# Side-chain replacements in an antibody Fv directed at a starfish SRCR domain

The target is the SRCR domain of a scavenger receptor cysteine-rich domain superfamily protein from Patiria pectinifera.

Target sequence: LRLAGGRTPLEGRVEVFHDGQWGTVCDDGWDLLDAKVVCTQLGNYEALSAKCCANFGQGTGPILIDGLACNGNEDLIEDCRHEGWGSHNCQHYEDAGVVCT

Starting Fv, with its heavy (HC) and light (LC) chains each numbered sequentially: VH: EVQLLESGGGVVQPGGSLRLSCAASGFTLDLRVMNWVRQAPGRGLEWVSAISSIGGNTYYADSVKGRFTISRDNSKNTLYLQMNSLRAEDTAVYYCAKGNRSGSNIDRLGYLQYWGQGTLVTVSS VL: DIVMTQSPLSLPVTPGEPASISCRSSQSLLDSDGMYLLDWYLQKPGQSPQLLIYLASRRFSGVPDRFSGSGSGTDFTLKISRVEAEDVGVYYCMQSFQTPLTFGQGTRLEIK

Folding the sequences together gives this model.
Amino acid sequence: LRLAGGRTPLEGRVEVFHDGQWGTVCDDGWDLLDAKVVCTQLGNYEALSAKCCANFGQGTGPILIDGLACNGNEDLIEDCRHEGWGSHNCQHYEDAGVVCT
Amino acid sequence: EVQLLESGGGVVQPGGSLRLSCAASGFTLDLRVMNWVRQAPGRGLEWVSAISSIGGNTYYADSVKGRFTISRDNSKNTLYLQMNSLRAEDTAVYYCAKGNRSGSNIDRLGYLQYWGQGTLVTVSS
Amino acid sequence: DIVMTQSPLSLPVTPGEPASISCRSSQSLLDSDGMYLLDWYLQKPGQSPQLLIYLASRRFSGVPDRFSGSGSGTDFTLKISRVEAEDVGVYYCMQSFQTPLTFGQGTRLEIK
Repeated sequence: LRLAGGRTPLEGRVEVFHDGQWGTVCDDGWDLLDAKVVCTQLGNYEALSAKCCANFGQGTGPILIDGLACNGNEDLIEDCRHEGWGSHNCQHYEDAGVVCT
Repeated sequence: EVQLLESGGGVVQPGGSLRLSCAASGFTLDLRVMNWVRQAPGRGLEWVSAISSIGGNTYYADSVKGRFTISRDNSKNTLYLQMNSLRAEDTAVYYCAKGNRSGSNIDRLGYLQYWGQGTLVTVSS
Repeated sequence: DIVMTQSPLSLPVTPGEPASISCRSSQSLLDSDGMYLLDWYLQKPGQSPQLLIYLASRRFSGVPDRFSGSGSGTDFTLKISRVEAEDVGVYYCMQSFQTPLTFGQGTRLEIK
């Protein structure tokens, strides 16, 4: 898990590592509960904002997650339900981002 | 590649029942808020019902509460609308629509990303 | 219930000219995240509705850039910079701020 394209290490496009590849998260269903899991996983930060629409620029790898449905209490983003790795109907203009604090 | 295909419409007498189905492909149905929207002939759009993702809270327009039941079968990736005690004013094309929201603990239903082709329900004596 | 009011209800347009459709809600559609929960749909003749604009200003996948949305609070606008023949149909705004989800009455765009 990493953030890319932000002005600080605590903000950016969410990228996840799966099966040897870095990829992005689609902003479909992306919300603050999902952002909370991301920020917690990064280093127990709090989630200030969930950003849609490639707010931090488009990624270049595969889109790995669509329909992320975190409860907000999961330890890892991979513990949340989603459409299955690499299953999506998205484009990189829909890459999700986060602002942690 | 998202596809929604409604079926089960037809002609029924007032007081009758129908069950509509919406077969979904290209996404996991129980991860998403799913909706039914109807359109009476020559009229505008009216939201009818929704079911939230995972665990499935249900929502209904006042005009159908107590008569319609939304449900889904995750093993078939299929959404249902059971319509009982049908009235003439229920005559409409019924659309199944995929929402953008996911998760079990949502406070808003979200917008309607993809729509099926619709199935016609006619209630007449 | 949130009432959505569209104007005009009928909009004849010459091809190549701009078009503008207004939508007003009976209360603010601003969410706690700073987003306006107002969306636009197009129903072409004989077809089901399709999403055009979500969150007041964002184009859905595959929607041409001649479509744009704007507005805030209770007042929202859909603009088409150069109307094409394929844009004919009925345009609806919808709020997703609260249940029941509610639509405007529709604006019929026609080529004159």

Binding was never measured, and every structure and outcome described here is a computed prediction.

## 1. Candidate HC L31Q

The first replacement, L31Q, falls in CDR-H1, where HC Leu31 rests against Arg81, His82 and Glu83 of the target. It is computed to be unfavorable, and the starting design is kept. The complex can no longer be modelled with confidence, so no contacts can be assigned to the glutamine. A polar amide may be a poor substitute for leucine against the nonpolar parts of these residues.

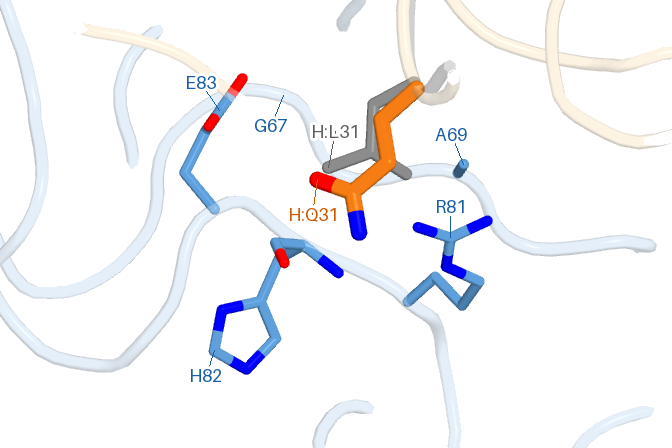
HC L31Q laid onto the earlier pose near target Gly67, Ala69, Arg81, His82 and Glu83, with the old side chain gray, the new one orange and target residues blue. These views use one predicted model apiece and draw its polar contacts as dashes; some don't hold up in repeat predictions, and the text doesn't count them.

## 2. Candidate HC T28I

HC Thr28, also in CDR-H1, hydrogen-bonds to target Glu83 through both backbone and side chain. T28I is computed to be favorable and is carried forward. Isoleucine retains the backbone bond and lies against Glu83, while HC Tyr114 comes into contact with target Asn89. In this background, nonpolar contact seems to more than repay the loss of the hydroxyl.

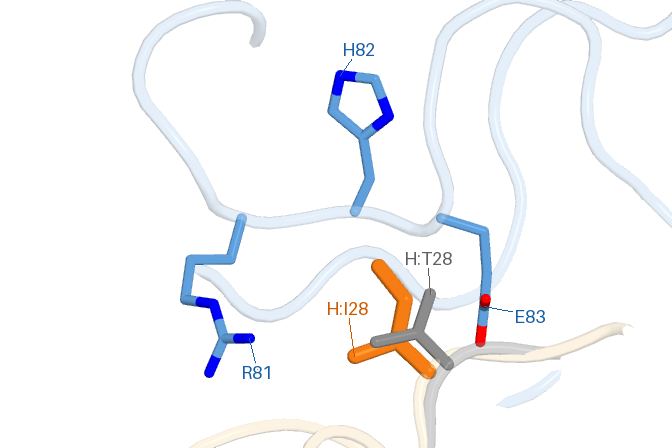
HC T28I beside target Arg81, His82 and Glu83.

## 3. Candidate HC S104N

In CDR-H3, HC Ser104 has no stable contact with the target. Relative to the best design so far, S104N is computed to be neutral, and serine stays. Asparagine finds no partner either, which probably accounts for the result. The contact between HC Tyr114 and target Asn89 disappears at no evident cost.

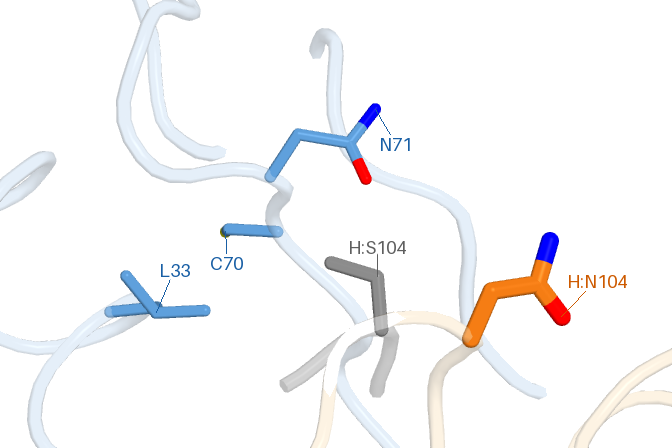
HC S104N with target Leu33, Cys70 and Asn71.

## 4. Candidate HC N105L

N105L alters the next residue, HC Asn105, which touches target Leu33. The computed effect is negligible, and the replacement is not adopted. Although two leucines might be expected to associate, the new side chain makes no lasting contact, suggesting that the original one contributes little.

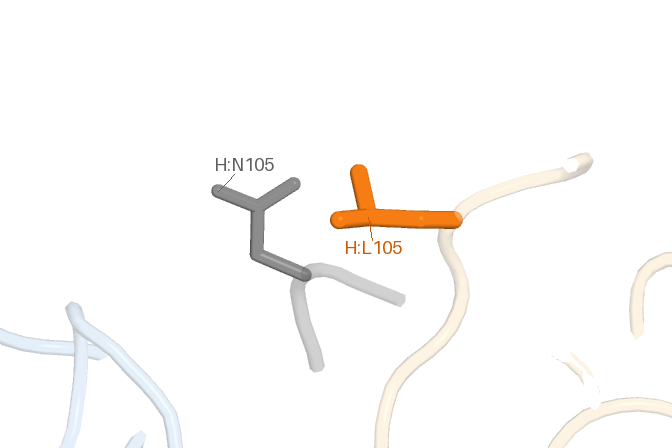
HC N105L, with the old binder laid onto the new pose and no target residue close enough to be drawn.

## 5. Candidate HC D30W

HC Asp30 in CDR-H1 forms a salt bridge with target Arg81. Its replacement by tryptophan is computed to be strongly unfavorable and is discarded. No reliable binding arrangement emerges for this candidate. Loss of the negative charge, the bulk of the indole ring, or both could be responsible.

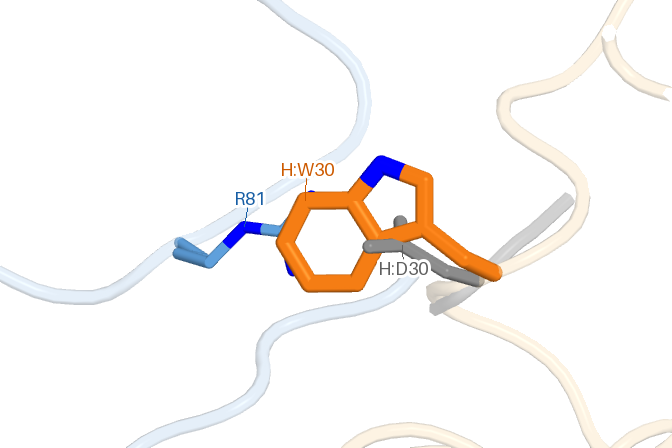
HC D30W laid onto the earlier pose beside target Arg81.

## 6. Candidate LC L55M

LC Leu55, in CDR-L2, only grazes target Cys52 and Cys53. With L55M the candidate is computed to be on a par with the best design so far, which is retained. The flexible methionine settles against Cys52, and HC Tyr114 leaves target Asn89. Closer contact at this edge of the interface apparently brings no net benefit.

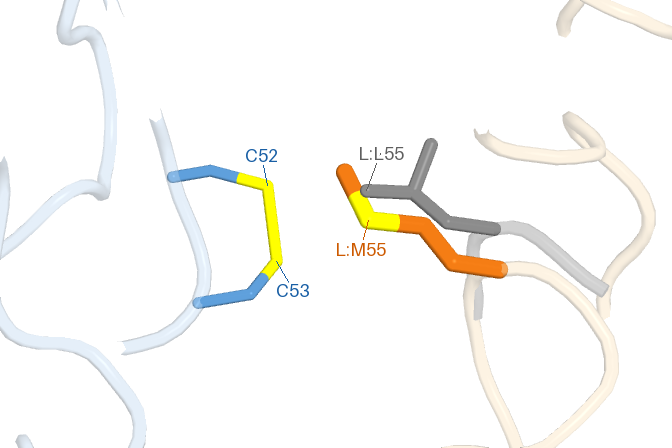
LC L55M next to target Cys52 and Cys53.

## 7. Candidate HC L31A

L31A shortens HC Leu31, the residue lying against target Arg81, His82 and Glu83, to a methyl side chain. This is computed to be highly unfavorable, and leucine is kept. As with glutamine, the placement of the Fv becomes uncertain. Since both a polar residue of similar size and a small nonpolar one fare worse, the site probably needs bulk and hydrophobicity together.

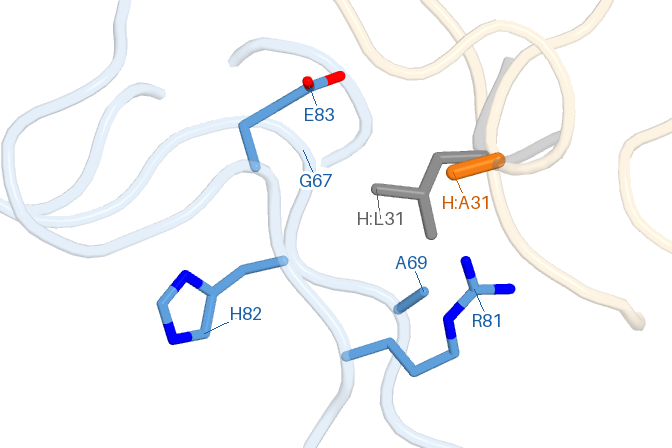
HC L31A laid onto the earlier pose among target Gly67, Ala69, Arg81, His82 and Glu83.

## 8. Candidate HC S102V

HC Ser102 in CDR-H3 contacts target Gly67 and hydrogen-bonds to the backbone of target Leu68. S102V is computed to be strongly favorable, making this the best design so far.

Valine occupies a different site, against target Asp27 and Cys52. HC Asn100 now touches and hydrogen-bonds to target Asp28, and binds the backbone of target Gly29 through its side chain instead of its main chain. HC Gln113 releases Asp28, and HC Tyr114 leaves target Asn89. The gain may therefore reflect a reseating of the loop as much as the nonpolar contact of valine itself.

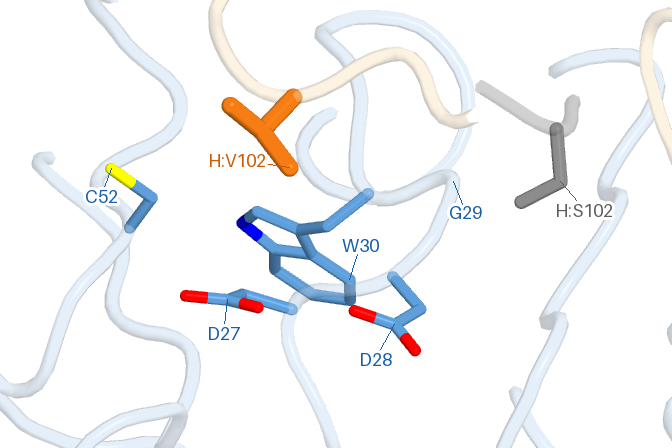
HC S102V with target Asp27, Asp28, Gly29, Trp30 and Cys52, the old binder being laid onto the new pose.

## 9. Candidate HC R32K, I54G and G55L

This candidate combines R32K in CDR-H1 with I54G and G55L in CDR-H2. HC Arg32 forms salt bridges with target Asp66 and Glu83, whereas HC Ile54 and Gly55 have no persistent contact at this stage. The set is computed to be unfavorable and is dropped.

HC Lys32 preserves those bridges and adds one to target Asp28, which also pairs with HC Lys98 but loses its hydrogen bond to HC Asn100. Positions 54 and 55 remain unengaged. The contacts do not explain the decline, and no single replacement can be blamed.

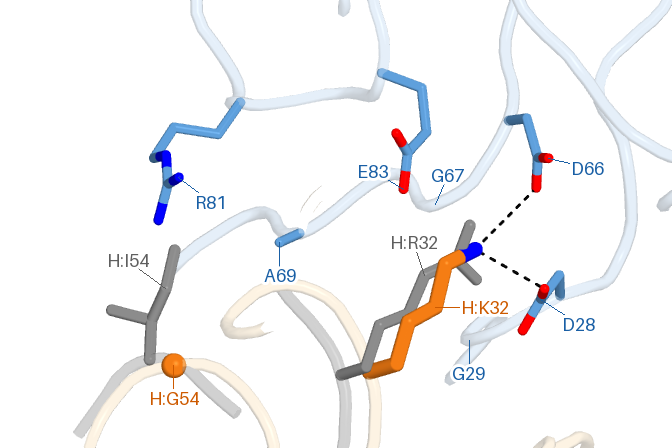
HC R32K and I54G with target Asp28, Gly29, Asp66, Gly67, Ala69, Arg81 and Glu83.

## 10. Candidate HC R32Y, G55R and I106P

Here R32Y is joined by G55R and, in CDR-H3, I106P. Beforehand, HC Arg32 pairs with target Asp66 and Glu83, HC Gly55 is free of the target, and HC Ile106 lies against target Asp31 and Leu33. The combination is computed to be favorable, and all three replacements are carried forward.

HC Tyr32 rests on target Gly67 and Glu83 and hydrogen-bonds to the latter. HC Arg55 merely brushes target Leu33 and Asn71, while HC Pro106 keeps the contacts of isoleucine. HC Arg101 gains contact with target Asp31 and a hydrogen bond to the Gly29 backbone, and HC Ser104 forms a main-chain bond with target Leu32. Aromatic packing and a stiffer loop are both plausible causes, but they cannot be separated.

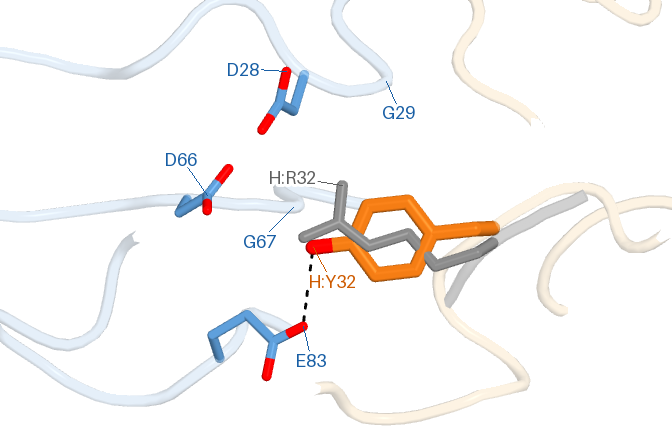
HC R32Y with target Asp28, Gly29, Asp66, Gly67 and Glu83.

## 11. Candidate HC N100R

HC Asn100 in CDR-H3 touches target Asp28 and hydrogen-bonds to it and to the Gly29 backbone. N100R is computed to be favorable and enters the best design so far. Arginine forms salt bridges with target Asp27, Asp28 and Glu94. Asp28 also gains HC Tyr32 as a neighbor and HC Lys98 as an ionic partner, and HC Arg101 closes onto Gly29. A long cationic side chain likely suits this acidic cluster better than a short neutral amide.

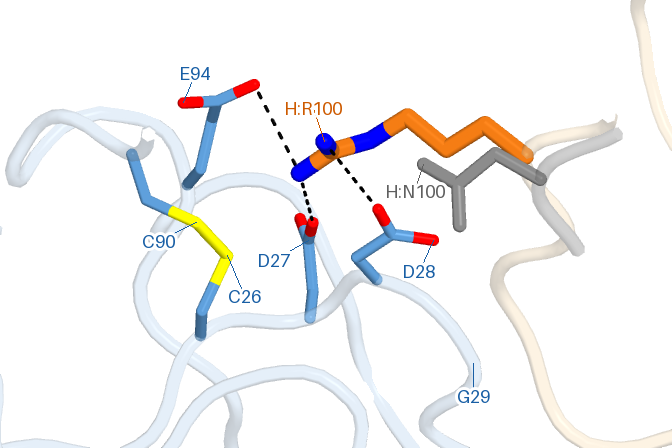
HC N100R among target Cys26, Asp27, Asp28, Gly29, Cys90 and Glu94.

## 12. Candidate HC Y32I, HC R101S and LC L55H

These replacements span both chains. HC Tyr32 contacts target Asp28, Gly67 and Glu83; HC Arg101 lies along target Gly29 and forms a salt bridge with Asp31; and LC Leu55 skims target Cys52 and Cys53. Together, the changes are computed to be markedly unfavorable, and none is kept.

HC Ile32 scarcely reaches Asp28, HC Ser101 retains only the main-chain bond to Gly29, and LC His55 has no stable contact. The heavy-chain losses seem the likeliest cause, although their shares are unknown.

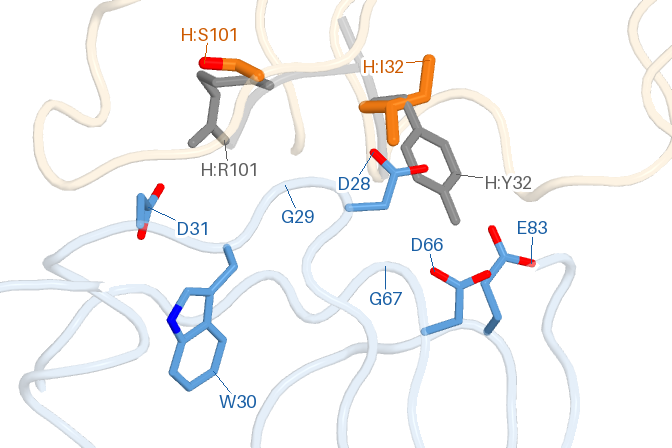
HC R101S and Y32I with target Asp28, Gly29, Trp30, Asp31, Asp66, Gly67 and Glu83.

## 13. Candidate HC D30E

D30E lengthens HC Asp30, the salt-bridge partner of target Arg81, by one methylene. The effect is computed to be neutral, so aspartate remains. Glutamate maintains the bridge. Taken with D30W, this suggests that the position wants a carboxylate but allows some latitude in its reach.

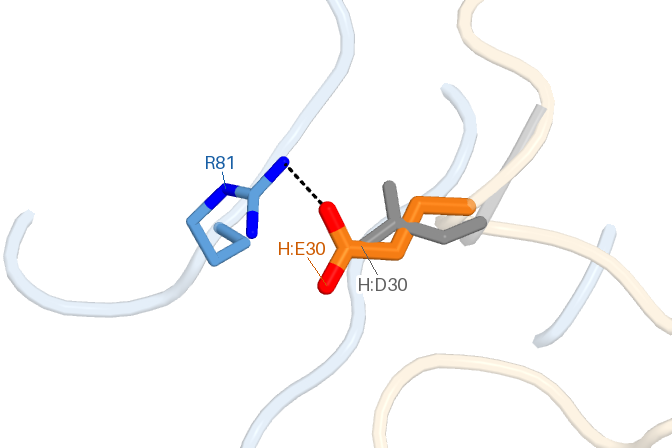
HC D30E beside target Arg81.

## 14. Candidate HC Y32G

Y32G removes the side chain of HC Tyr32, which lies against target Asp28, Gly67 and Glu83 and hydrogen-bonds to Glu83. By a wide margin this is computed to be unfavorable, and tyrosine is retained. Glycine makes no sustained contact. This isolated change supports a major role for the side chain, although added backbone flexibility may contribute to the loss.

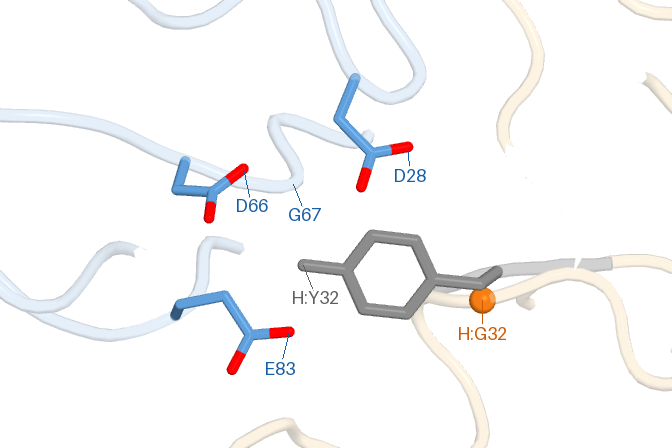
HC Y32G with target Asp28, Asp66, Gly67 and Glu83.

## 15. Candidate HC F27A

HC Phe27 in CDR-H1 has only marginal contact with target Glu83. F27A is computed to make essentially no difference and is not taken up. Alanine touches Glu83 just as lightly, so the ring appears to add little to the interface.

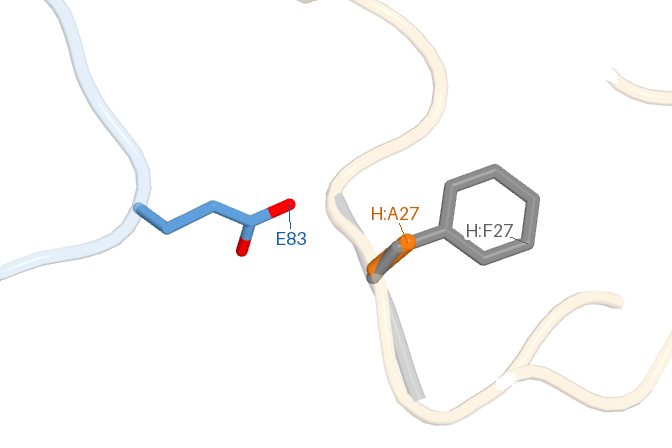
HC F27A near target Glu83.

## 16. Candidate HC I54L, R100N and V102S

I54L accompanies two reversions to starting residues, R100N and V102S. HC Ile54 by now contacts target Ala69 and Arg81, HC Arg100 pairs with target Asp27, Asp28 and Glu94, and HC Val102 adjoins target Asp27 and Cys52. The candidate is computed to be unfavorable, leaving the best design so far unchanged.

HC Leu54 keeps only Ala69. HC Asn100 recovers its earlier hydrogen bonds, but the salt bridges vanish, as do the supporting contacts that came with arginine. HC Ser102 stays in the valine site and hydrogen-bonds to the Asp27 backbone. The lost charge at position 100 fits the result of candidate 11, though the other replacements may also contribute.

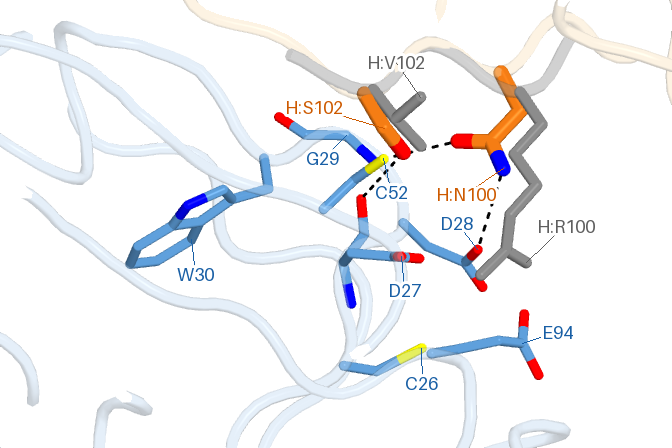
HC R100N and V102S with target Cys26, Asp27, Asp28, Gly29, Trp30, Cys52 and Glu94.

## 17. Candidate HC I28T

I28T restores the starting residue in place of HC Ile28, which touches target Glu83 and binds it through the backbone. The reversion is computed to be neutral, and isoleucine stays. Threonine keeps the backbone bond and regains its side-chain hydrogen bond. The earlier advantage of isoleucine thus seems to depend on context, perhaps fading once other residues secure the interface.

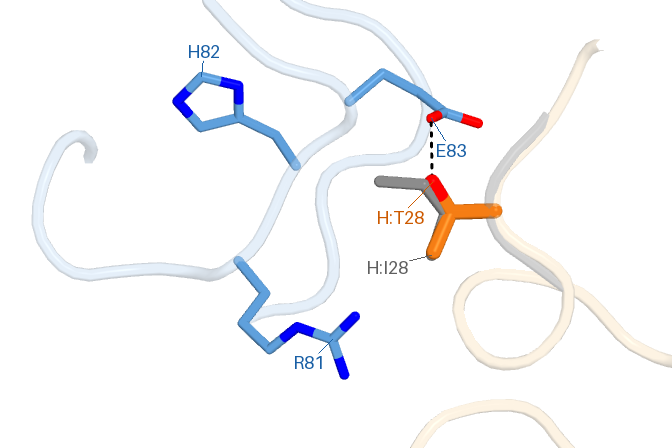
HC I28T beside target Arg81, His82 and Glu83.

## 18. Candidate HC R101E

R101E reverses the charge of HC Arg101, which lies against target Gly29 and Asp31, with a main-chain bond to the former and a salt bridge to the latter. Computed to be unfavorable, the replacement is set aside. Glutamate keeps the main-chain bond but places a negative charge near Asp31, probably turning attraction into repulsion.

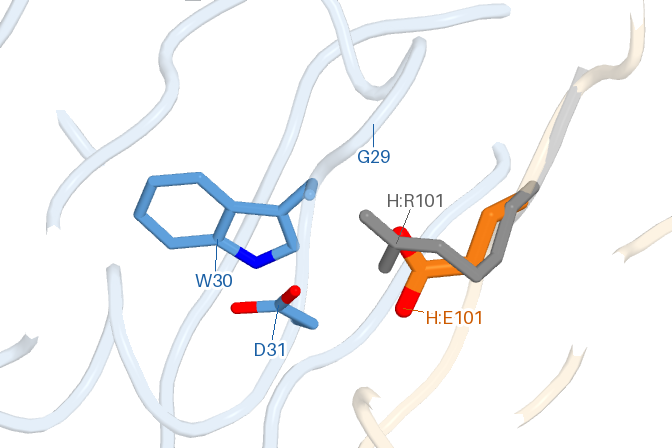
HC R101E with target Gly29, Trp30 and Asp31.

## The final design and the preferences of the target

The best design overall is candidate 11, which carries HC T28I, R32Y, G55R, N100R, S102V and I106P with an unchanged LC. It is computed to be far more favorable than the starting design, and its interface is modelled with confidence.

Final sequence: VH: EVQLLESGGGVVQPGGSLRLSCAASGFILDLYVMNWVRQAPGRGLEWVSAISSIRGNTYYADSVKGRFTISRDNSKNTLYLQMNSLRAEDTAVYYCAKGRRVGSNPDRLGYLQYWGQGTLVTVSS VL: DIVMTQSPLSLPVTPGEPASISCRSSQSLLDSDGMYLLDWYLQKPGQSPQLLIYLASRRFSGVPDRFSGSGSGTDFTLKISRVEAEDVGVYYCMQSFQTPLTFGQGTRLEIK

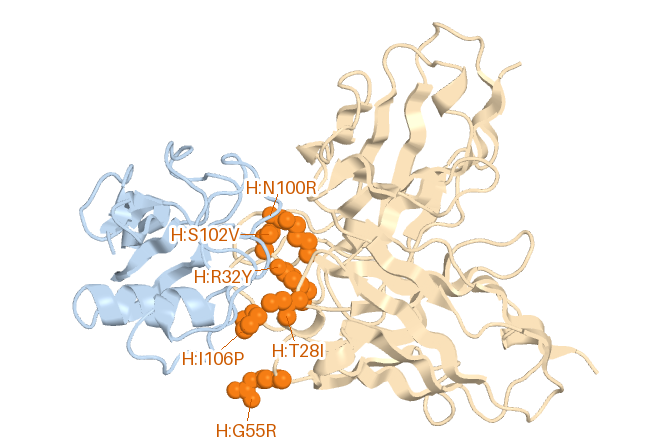
The final complex, with the target pale blue, the binder pale orange and side chains that differ from the start shown as orange spheres.

In CDR-H3, the predictions favor positive charge facing the acidic surface of the target: HC Arg100 toward Asp27, Asp28 and Glu94, supported by HC Lys98, and HC Arg101 toward Asp31. A compact nonpolar valine is favored at HC position 102, beside target Asp27 and Cys52. HC Arg101, Gly103 and Ser104 align the loop through main-chain bonds to target Gly29, Trp30 and Leu32, and HC Pro106 covers target Asp31 and Leu33. The LC contributes little beyond Arg58 against target Cys53.

In CDR-H1, the predictions favor an acidic residue at HC position 30 for target Arg81, leucine at 31 against target Arg81, His82 and Glu83, and tyrosine at 32 across target Asp28, Gly67 and Glu83. In the final design, either isoleucine or threonine serves at HC position 28. The replacements tried alone at HC positions 27, 104 and 105 and LC position 55 have little computed effect.

The predictions argue against tryptophan at HC position 30, a small or polar residue at 31, loss of the side chain at 32, and negative charge at 101. Additional salt bridges alone do not guarantee a computed gain, as candidate 9 shows.